Mutating a minibinder against dephospho-CoA kinase

A phenylalanine on a helix of dephospho-CoA kinase from Bacteroidia offered its ring to two helices of an 86-residue minibinder. Around it, the site combined nonpolar patches with many charged side chains. Every structure and outcome described here was computed, so the verdicts reflect predictions and no measurement of affinity.

Target sequence: MKQPIVIGITGGIGGGKSMFSRFLMRRGELVYDTDIEARILQNTDDKLIAKIKAEFGDDIYNNYGLDRPKLAKLVFPNPDKLQILSKIVHPVVVDDFKLWIKKNGARKFLFMECAILFESNFDNLVDKVVVVTAPQEVRIQRVMKRDCIDEESVLARIKNQMDESKKVELADWAFDTNNEILPHIRVDNFLEMLYEKHK

Starting binder sequence: PLSAAELAALRPALQWLYALMGLDDDDEDEEEAALYEDDDSEALREYRRRRDEEYREDRRAQRRENLAIFKEGTRAFDAYIEEASQ

Predicted structure:
């Protein structure tokens, strides 16, 4: 049996990558959402929990799991703490993703959704990359509406991301969500292309 | 003082913290659901279950609190980076 072809899905804030992933899932494809899975691991992986407690104190966990607002307040003004948290969590997510690939080894394709695919070097875990994006003004308006925040706040978040044009340059495919053709039709066409090319 | 390499590594780590707080992408909204086929698959149902697993209370209220924390923190973070780059 040949191993699955692993496709990374990425894109900047407001680009629509979660919508792209959900249309793939509507067609029965499997998507590993790194953000969702990292959050779950932080509450379920005993070794990860122990490392977080060792660094930030036992009381960073409450009856509902990791107290994320408390954690954010501790790491946000302290860049060293932010890097330590990232270094603790990233390897656990990588190992979990590799186990997930092995579990689903009969699949022809597997997808990984990661907002920071290139920034985190998670692109090394995938065979191909699709960038889901839209023109910057469209992305800004989407986020302003979604989060009820002003343009300055959205621009501050974008400033901390890799340039969208650079992501498009590095990707194998770019998927523009600001298109006259409906997204589900374009996702269906993308899947047809994938299966045709990898018979 | 942080080196240039250390400063460059902080921005991806900050973006990862945004994602972990559920601030990077949206839930499905009613407009998205209305525009497309209502084909529920096992994959989509499992995704929704896992997405919602940790939220025992109002997810949207938690999101609003997290956004306020990150607005204040982003301002402080950007000021720190600017000072450290001088």
């Amino acid at each position: 049996m040949k191993q699955p072809i692993v496709i990374g899905i990425t894109g900047g804030i407001g680009g629509g990558k979660s919508m792209f992933s959900r249309f793939l899932m509507r067609r029965g494809e499997l998507v590993y959402d790194t953000d969702i899975e990292a959050r779950i691991l932080q509450n379920t992986d005993d070794k990860l929990i122990a490392k977080i407690k060792a660094e930030f104190g036992d009381d960073i966990y409450n009856n509902y799991g990791l107290d994320r607002p408390k954690l954010a307040k501790l790491v946000f003004p302290n860049p060293d703490k932010l890097q330590i948290l990232s270094k603790i969590v990233h390897p656990v997510v990588v190992d979990d993703f590799k186990l997930w690939i092995k579990k689903n080894g009969a699949r022809k394709f597997l997808f990984m959704e990661c907002a920071i695919l290139f920034e985190s070097n998670f692109d090394n875990l995938v065979d191909k990359v699709v960038v889901v994006t839209a023109p910057q003004e469209v992305r800004i308006q989407r986020v302003m509406k979604r989060d009820c925040i002003d343009e300055e706040s959205v621009l501050a978040r974008i400033k901390n991301q890799m340039d969208e044009s650079k992501k498009v340059e590095l990707a194998d495919w770019a998927f523009d969500t600001n298109n006259e053709i409906l997204p589900h039709i374009r996702v269906d066409n993308f899947l047809e292309m994938l299966y045709e090319k990898h018979k | 003082p942080l080196s240039a390499a250390e400063l460059a590594a902080l921005r991806p780590a900050l973006q990862w913290l945004y994602a972990l707080m559920g601030l990077d992408d949206d839930d499905e909204d009613e407009e998205e659901a209305a525009l497309y086929e209502d084909d529920d698959s096992e994959a989509l149902r499992e995704y929704r279950r896992r997405r919602d697993e940790e939220y025992r209370e109002d997810r949207r209220a938690q999101r609003r609190e997290n956004l306020a924390i990150f607005k204040e923190g982003t301002r402080a973070f950007d000021a720190y980076i600017e000072e450290a780059s001088q």

Each design was made from the current lead, initially the starting binder, and compared with it. All mutations were in the binder.

Design 1. The mutations p.Ala13Tyr/p.Met21Trp enlarged two residues of helix 1: Ala13 had rested on target Leu82, and Met21 on target Arg68 and Ala72. The pair was predicted to bind more weakly. Tyr13 reached further, to target Ser86 and His90, and Trp21 added target Leu71, but binder Leu23 lost its backbone hydrogen bond to target Arg157. One or both rings may have shifted the helix.

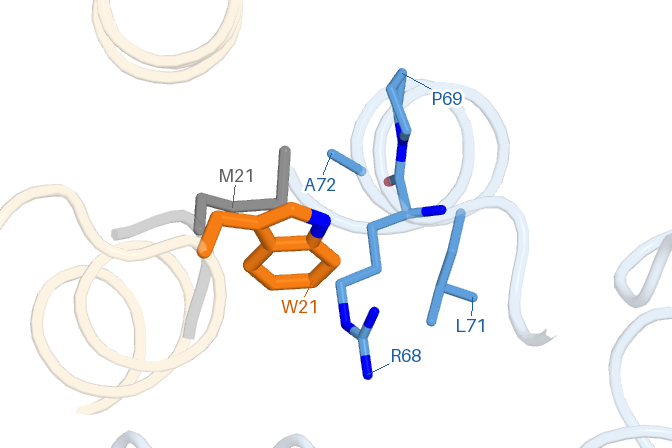
The p.Met21Trp mutation beside target Arg68, Leu71 and Ala72, with the old side chain gray, the new one orange and target residues blue. In every panel, a dashed line is a polar contact in that particular model; a bond that most other predictions lack is treated as absent in the text.

Design 2. In p.Glu54Lys/p.Gly73Phe, the glutamate being replaced had formed a salt bridge with target Arg68, while the glycine had only grazed target Phe76. The calculation disfavored this design and could not place it with confidence, leaving its contacts unknown. Lysine facing arginine and a ring where no side chain had been were both plausible causes.

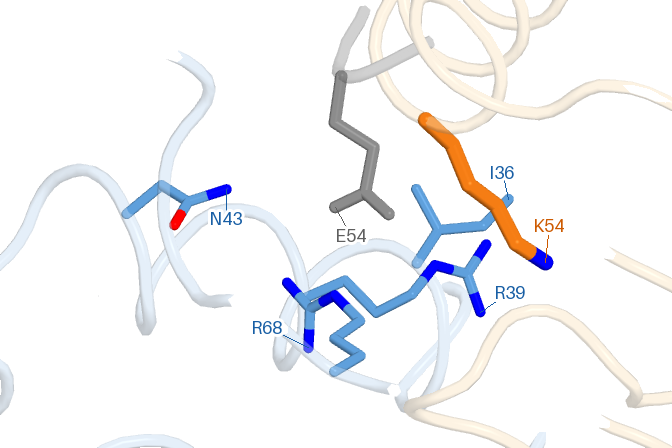
The p.Glu54Lys mutation, laid onto the earlier design's pose, near target Arg39, Asn43 and Arg68.

Design 3. The single mutation p.Gly73Val revisited the helix 4 glycine next to target Phe76. It scored below the current lead. Valine packed against target Ala72 and Phe76, but binder Phe70 came away from Phe76 and binder Met21 from target Arg68. A branched side chain probably wedged apart surfaces that glycine had allowed to meet.

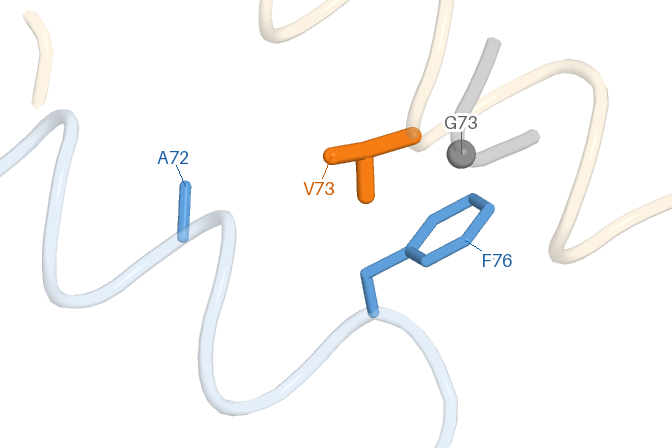
The p.Gly73Val mutation with target Ala72 and Phe76.

Design 4. With p.Pro12Leu, helix 1 gave up a proline that had lain against target Glu119. This design was predicted to bind more tightly and became the current lead. Leucine kept that contact and reached target Ser120, while binder Ala13 gained target Gln83 and binder Leu20 gained target Val89. Its longer reach and the backbone amide hydrogen that proline lacks may both have helped the helix settle.

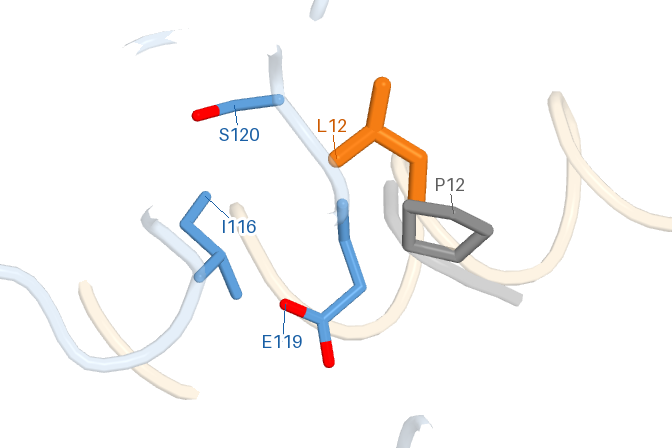
The p.Pro12Leu mutation with target Ile116, Glu119 and Ser120.

Design 5. Two charges were removed by p.Asp24Ala/p.Lys71Ala. In the current lead, loop residue Asp24 had a salt bridge to target Arg157, a backbone hydrogen bond to target Lys17 and contact with target Ala115; Lys71 merely brushed target Ser153. The change was predicted to be neutral and was not kept. Ala24 rested on target Asp35, and Ala71 had no stable partner. Binder Asp25 escaped the nearby negative charges of target Asp33 and Asp35, perhaps offsetting the lost salt bridges, which included that of binder Asp26 with target Arg146.

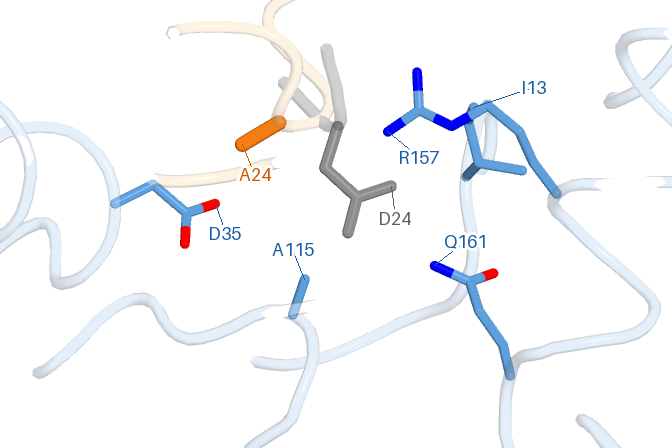
The p.Asp24Ala mutation among target Asp35, Ala115 and Arg157.

Design 6. The mutation p.Leu44Asp put a charge in helix 3, where leucine had packed on target Arg22 and Met25. The result was predicted to bind much more weakly. Aspartate formed a salt bridge with target Arg26 but left both former partners, and binder Asp26 and Glu28 also lost contacts with Arg22. The ion pair apparently could not replace nonpolar cover for the methionine and the arginine's hydrocarbon stem.

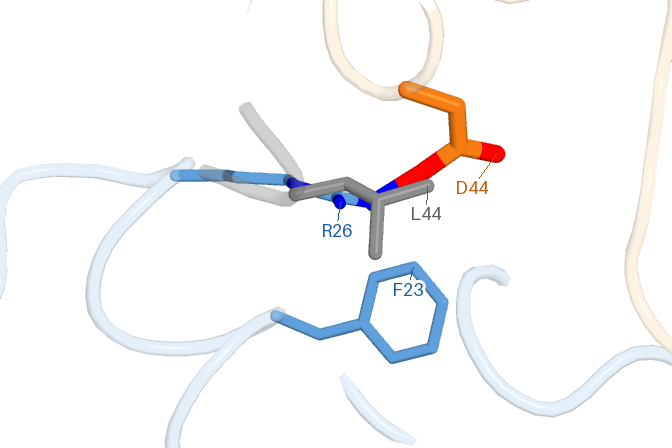
The p.Leu44Asp mutation near target Phe23 and Arg26, with the old binder laid onto the new pose.

Design 7. Before p.Tyr36Lys/p.Asn66Asp, the loop tyrosine had lain against target Phe23, Arg26 and His184, and the asparagine had hardly met target Pro69. The calculation strongly disfavored the pair. Lys36 found no lasting contact, whereas Asp66 remained as marginal as its predecessor. Loss of the aromatic ring was the likelier cause, although neither mutation was tested alone.

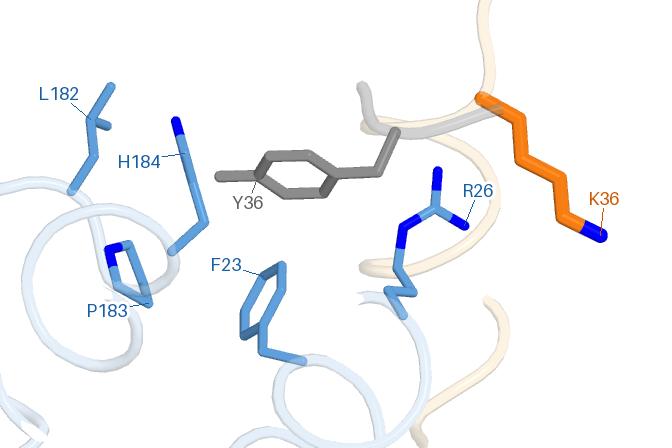
The p.Tyr36Lys mutation with target Phe23, Arg26 and His184.

Design 8. The combination p.Gln15Ser/p.Asp24Ala again removed the aspartate paired with target Arg157, and shortened a glutamine that had touched target Ile116 and hydrogen-bonded to the backbone of target Asn160. It scored about level with the current lead, which stayed in place. Ser15 kept only the Ile116 contact, and Ala24 again met target Asp35. Relief of repulsion around binder Asp25 and a new backbone hydrogen bond from binder Leu20 to target Gln42 may have balanced the losses.

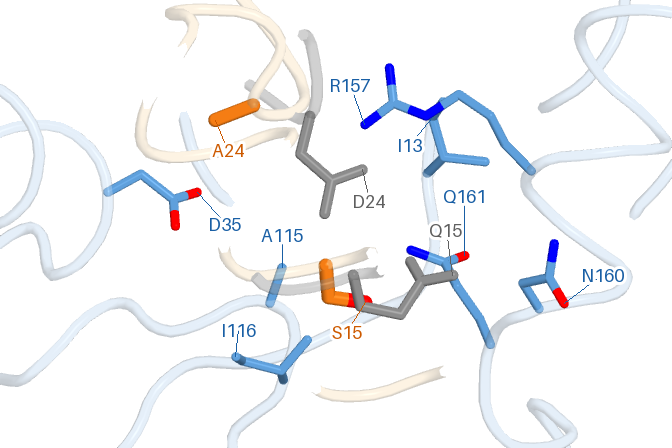
The p.Asp24Ala and p.Gln15Ser mutations with target Asp35, Ile116, Arg157 and Asn160.

Design 9. In p.Leu44Phe/p.Asp78Asn, the leucine on target Arg22 and Met25 was changed along with a helix 4 aspartate hydrogen-bonded to target Asn160. This design was favored by the calculation, and both mutations were carried forward. Phe44 covered the same partners plus target Arg26, which also gained a salt bridge from binder Asp40. Asn78 kept the Asn160 bond and added one to the backbone of target Ala156, as an amide can donate hydrogen bonds where a carboxylate cannot. Either change could have supplied the benefit.

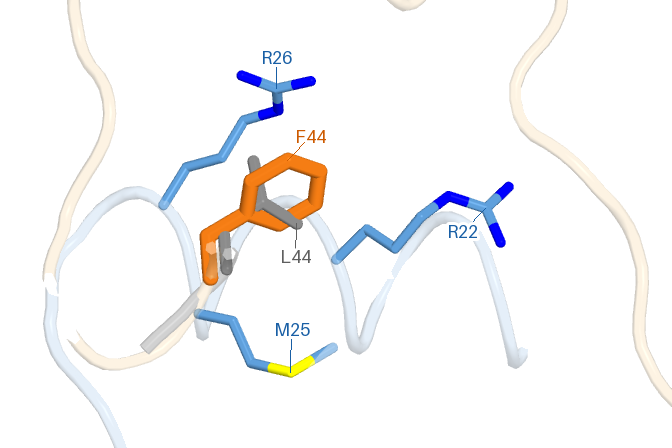
The p.Leu44Phe mutation with target Arg22, Met25 and Arg26.

Design 10. The next pair, p.Leu23Tyr/p.Ala43Gly, replaced a loop leucine whose backbone bonded to target Arg157 and a helix 3 alanine seated on target Met25 and Gly28. It was predicted to be deleterious. Tyr23 packed on Arg157 without the hydrogen bond, and Gly43 only skimmed the surface. Binder Asp40 and Glu54 lost their salt bridges to target Arg26 and Arg68, respectively. Glycine may have loosened the helix, but the tyrosine could also have been responsible.

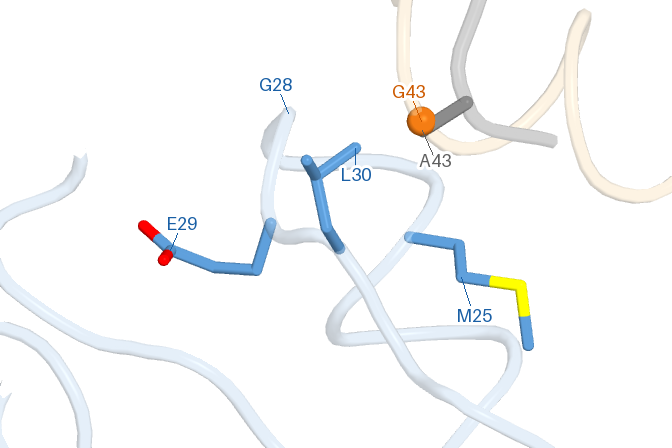
The p.Ala43Gly mutation with target Met25, Gly28, Glu29 and Leu30.

Design 11. The mutation p.Asp25Asn neutralized a loop aspartate lying close to the like charges of target Asp33 and Asp35. Predicted binding was essentially unchanged, and the mutation was not retained. Asparagine hydrogen-bonded to target Lys17, Ser18 and Asp33 and still touched Asp35. These contacts did not explain why no gain followed.

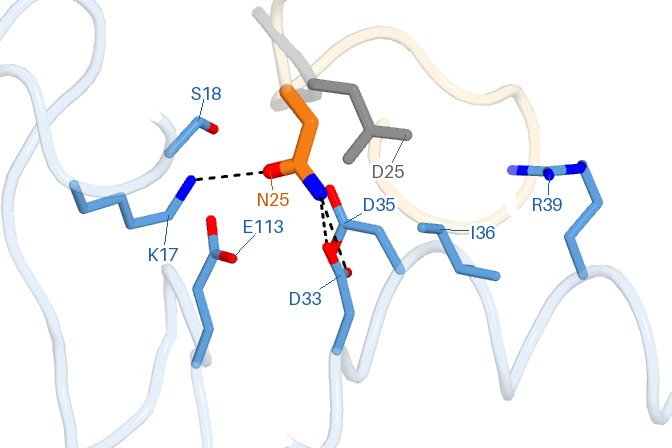
The p.Asp25Asn mutation among target Lys17, Ser18, Asp33 and Asp35.

Design 12. On helix 1, p.Ala13Glu replaced the methyl group packed against target Leu82 and Gln83. The design scored below the current lead. Glutamate kept both contacts and hydrogen-bonded to target Ser86, but binder Leu20 left target Ala38 and the salt bridge from binder Asp40 to target Arg26 disappeared. The position probably had little room for a larger side chain, and partly burying a charge may have added to the cost.

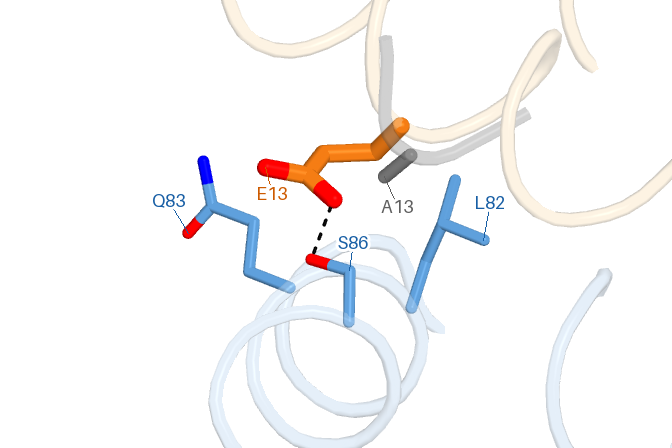
The p.Ala13Glu mutation with target Leu82, Gln83 and Ser86.

Design 13. The mutations p.Ala13Thr/p.Leu14Ile altered that same alanine and the adjacent leucine, which had packed on target Phe76 and Asn160. Weaker binding was predicted. Thr13 added target Ser86 and Ile14 kept the leucine's partners, though binder Asp40 again lost target Arg26. Both new residues branch next to the backbone, which suits a helix less well. The result also fitted a preference for a small residue at binder position 13, without isolating it.

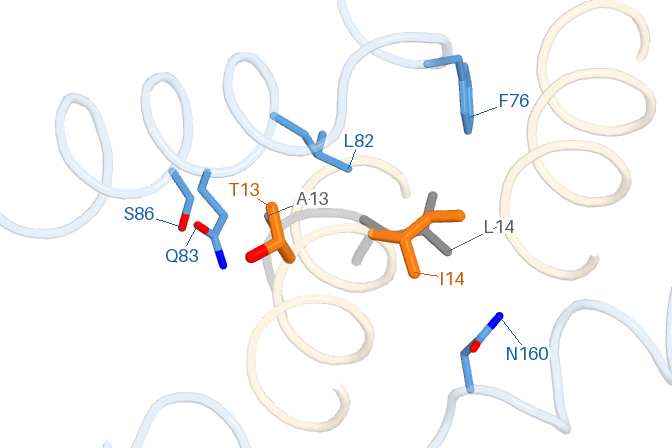
The p.Ala13Thr and p.Leu14Ile mutations with target Phe76, Leu82, Ser86 and Asn160.

Design 14. In p.Glu6Ala/p.Leu14Gly, the glutamate had been at the fringe of target Gln83, whereas the leucine had sat firmly on target Phe76 and Asn160. The calculation disfavored the change. Ala6 remained peripheral, Gly14 only brushed target Leu82, and binder Leu20 lost target Val89. The gap left beside Phe76 was the likelier cause, perhaps together with a more flexible helix.

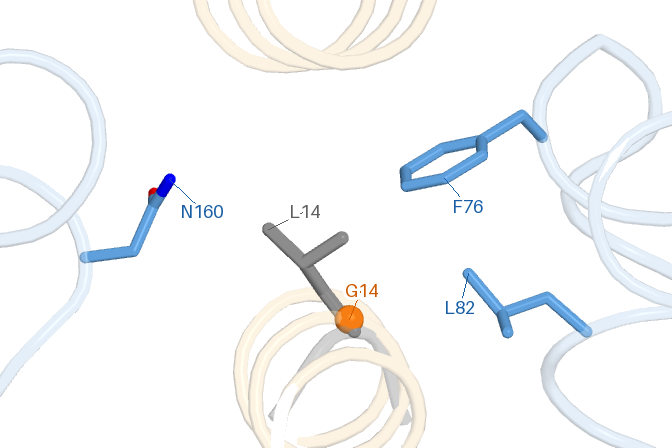
The p.Leu14Gly mutation with target Phe76, Leu82 and Asn160.

Design 15. A charge reversal, p.Arg11Glu, replaced the helix 1 arginine that had both packed against and hydrogen-bonded to target Asn160. It scored far below the current lead. Glutamate scarcely reached target Lys159 and Asn160, and binder Asp26 lost its packing on target Arg146. Arginine's length and hydrogen-bond donors seemed to matter more than any attraction between glutamate and the nearby lysine.

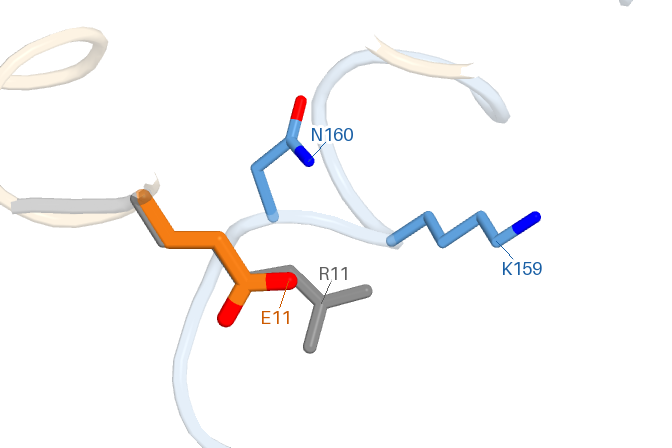
The p.Arg11Glu mutation with target Lys159 and Asn160.

Design 16. Before p.Asp24Thr/p.Tyr80Trp, the aspartate had touched target Ala115 and paired with target Arg157, close to the like charge of target Asp35; the tyrosine had rested on target Pro79. This combination was predicted to bind more weakly. Thr24 exchanged its partners for packing and a hydrogen bond with Asp35, while Trp80 stayed on Pro79. Because designs with Ala24 had been neutral, the lost salt bridge alone seemed an insufficient explanation, and the contacts left the cause unresolved.

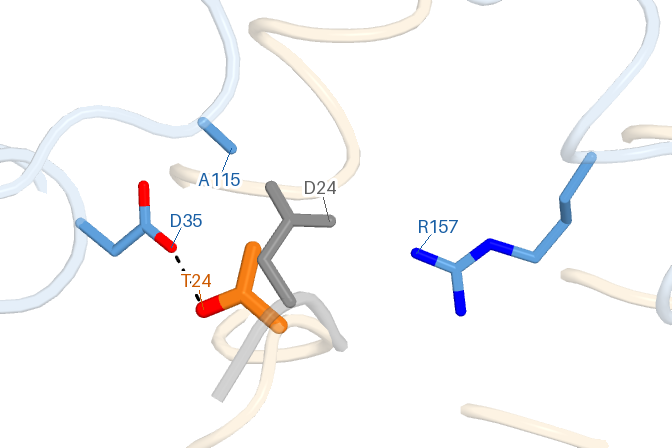
The p.Asp24Thr mutation with target Asp35, Ala115 and Arg157.

Design 17. Two conservative mutations made up p.Glu32Asp/p.Phe77Tyr. Glu32, in helix 2, had packed on target Met19 and Phe23 and formed a salt bridge with target Arg22; Phe77 had touched target Leu82 and Asn160. The pair was predicted to be strongly deleterious. Asp32 kept the salt bridge and Phe23 but no longer reached Met19, and Tyr77 lost Asn160. A shorter chain, an added hydroxyl or both had apparently spoiled a close fit.

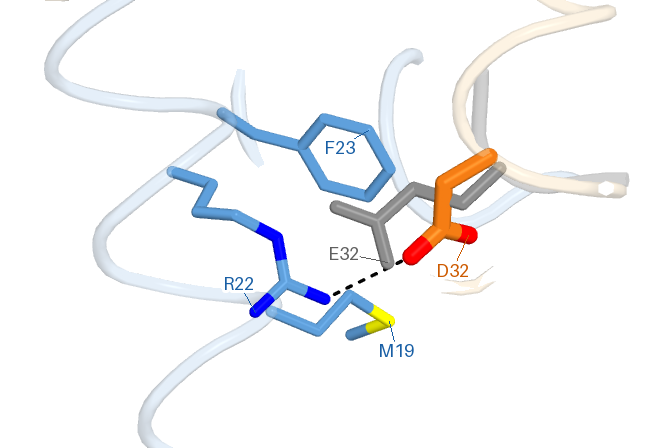
The p.Glu32Asp mutation with target Met19, Arg22 and Phe23.

Design 18. In p.Ala19Ile/p.Glu54Ala, the alanine had only lightly contacted target Asp35 and Arg39, while the glutamate had held salt bridges to target Arg39 and Arg68 and a hydrogen bond to target Asn43. The design scored above the current lead and replaced it. Ile19 packed on target Asp35 and Ile116. Ala54 lay against target Ile36 and Ile40, its backbone bonded to Arg39, and binder Leu20 and Tyr55 also gained contacts with that arginine. Closer packing may have outweighed the lost salt bridges, though the share of each mutation was unknown.

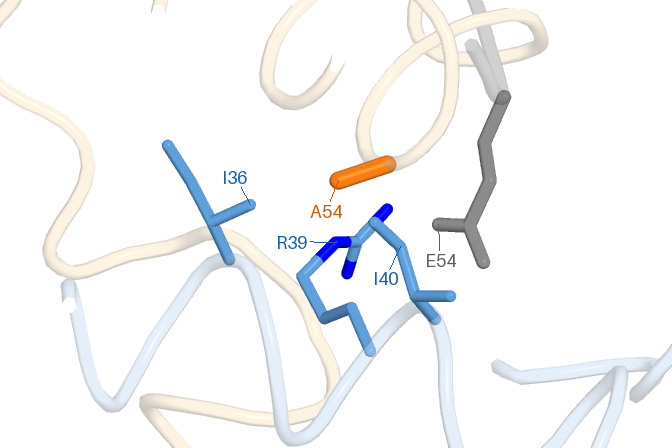
The p.Glu54Ala mutation with target Ile36, Arg39 and Ile40, with the old binder laid onto the new pose.

This last design was the best overall. It carried p.Pro12Leu/p.Ala19Ile/p.Leu44Phe/p.Glu54Ala/p.Asp78Asn, had a confidently modelled interface and was predicted to bind much more tightly than the starting binder.

Final binder sequence: PLSAAELAALRLALQWLYILMGLDDDDEDEEEAALYEDDDSEAFREYRRRRDEAYREDRRAQRRENLAIFKEGTRAFNAYIEEASQ

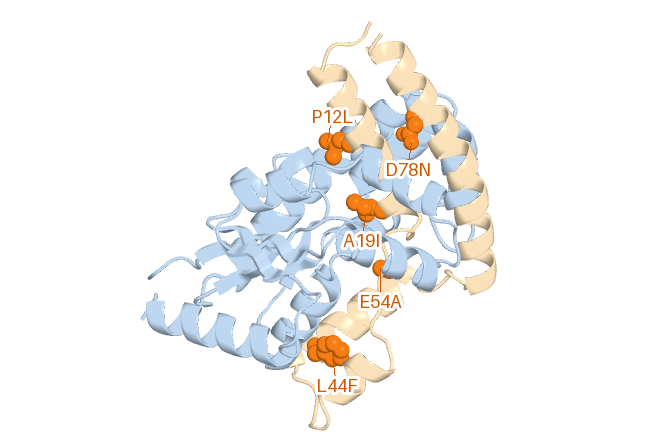
The final complex, with the target pale blue, the binder pale orange and the side chains that differ from the start as orange spheres.

The predictions favored close, largely nonpolar packing along binder helix 1: leucine at 12 by target Glu119 and Ser120, leucine at 14 on target Phe76, and isoleucine at 19 by target Ile116. Binder Trp16, Leu17 and Leu20 also packed extensively but were never mutated. Target Asn160 was best served by binder Arg11, with Phe77 and Asn78 alongside. The patch spanning target Met19, Arg22, Phe23, Met25 and Arg26 suited the full length of binder Glu32 and aromatic rings at 36 and 44, while alanine at 54 fitted against target Ile36 and Ile40. Many of these preferences rested on paired mutations and were correspondingly less certain.

The calculations argued against enlarging binder Ala13 or Gly73, against placing acids at 11 or 44 and, more tentatively, against glycine at 14 or 43. Removing the charge at binder position 24 or 25 brought no predicted gain. Above all, they disfavored buying a new hydrogen bond or salt bridge at the expense of existing packing.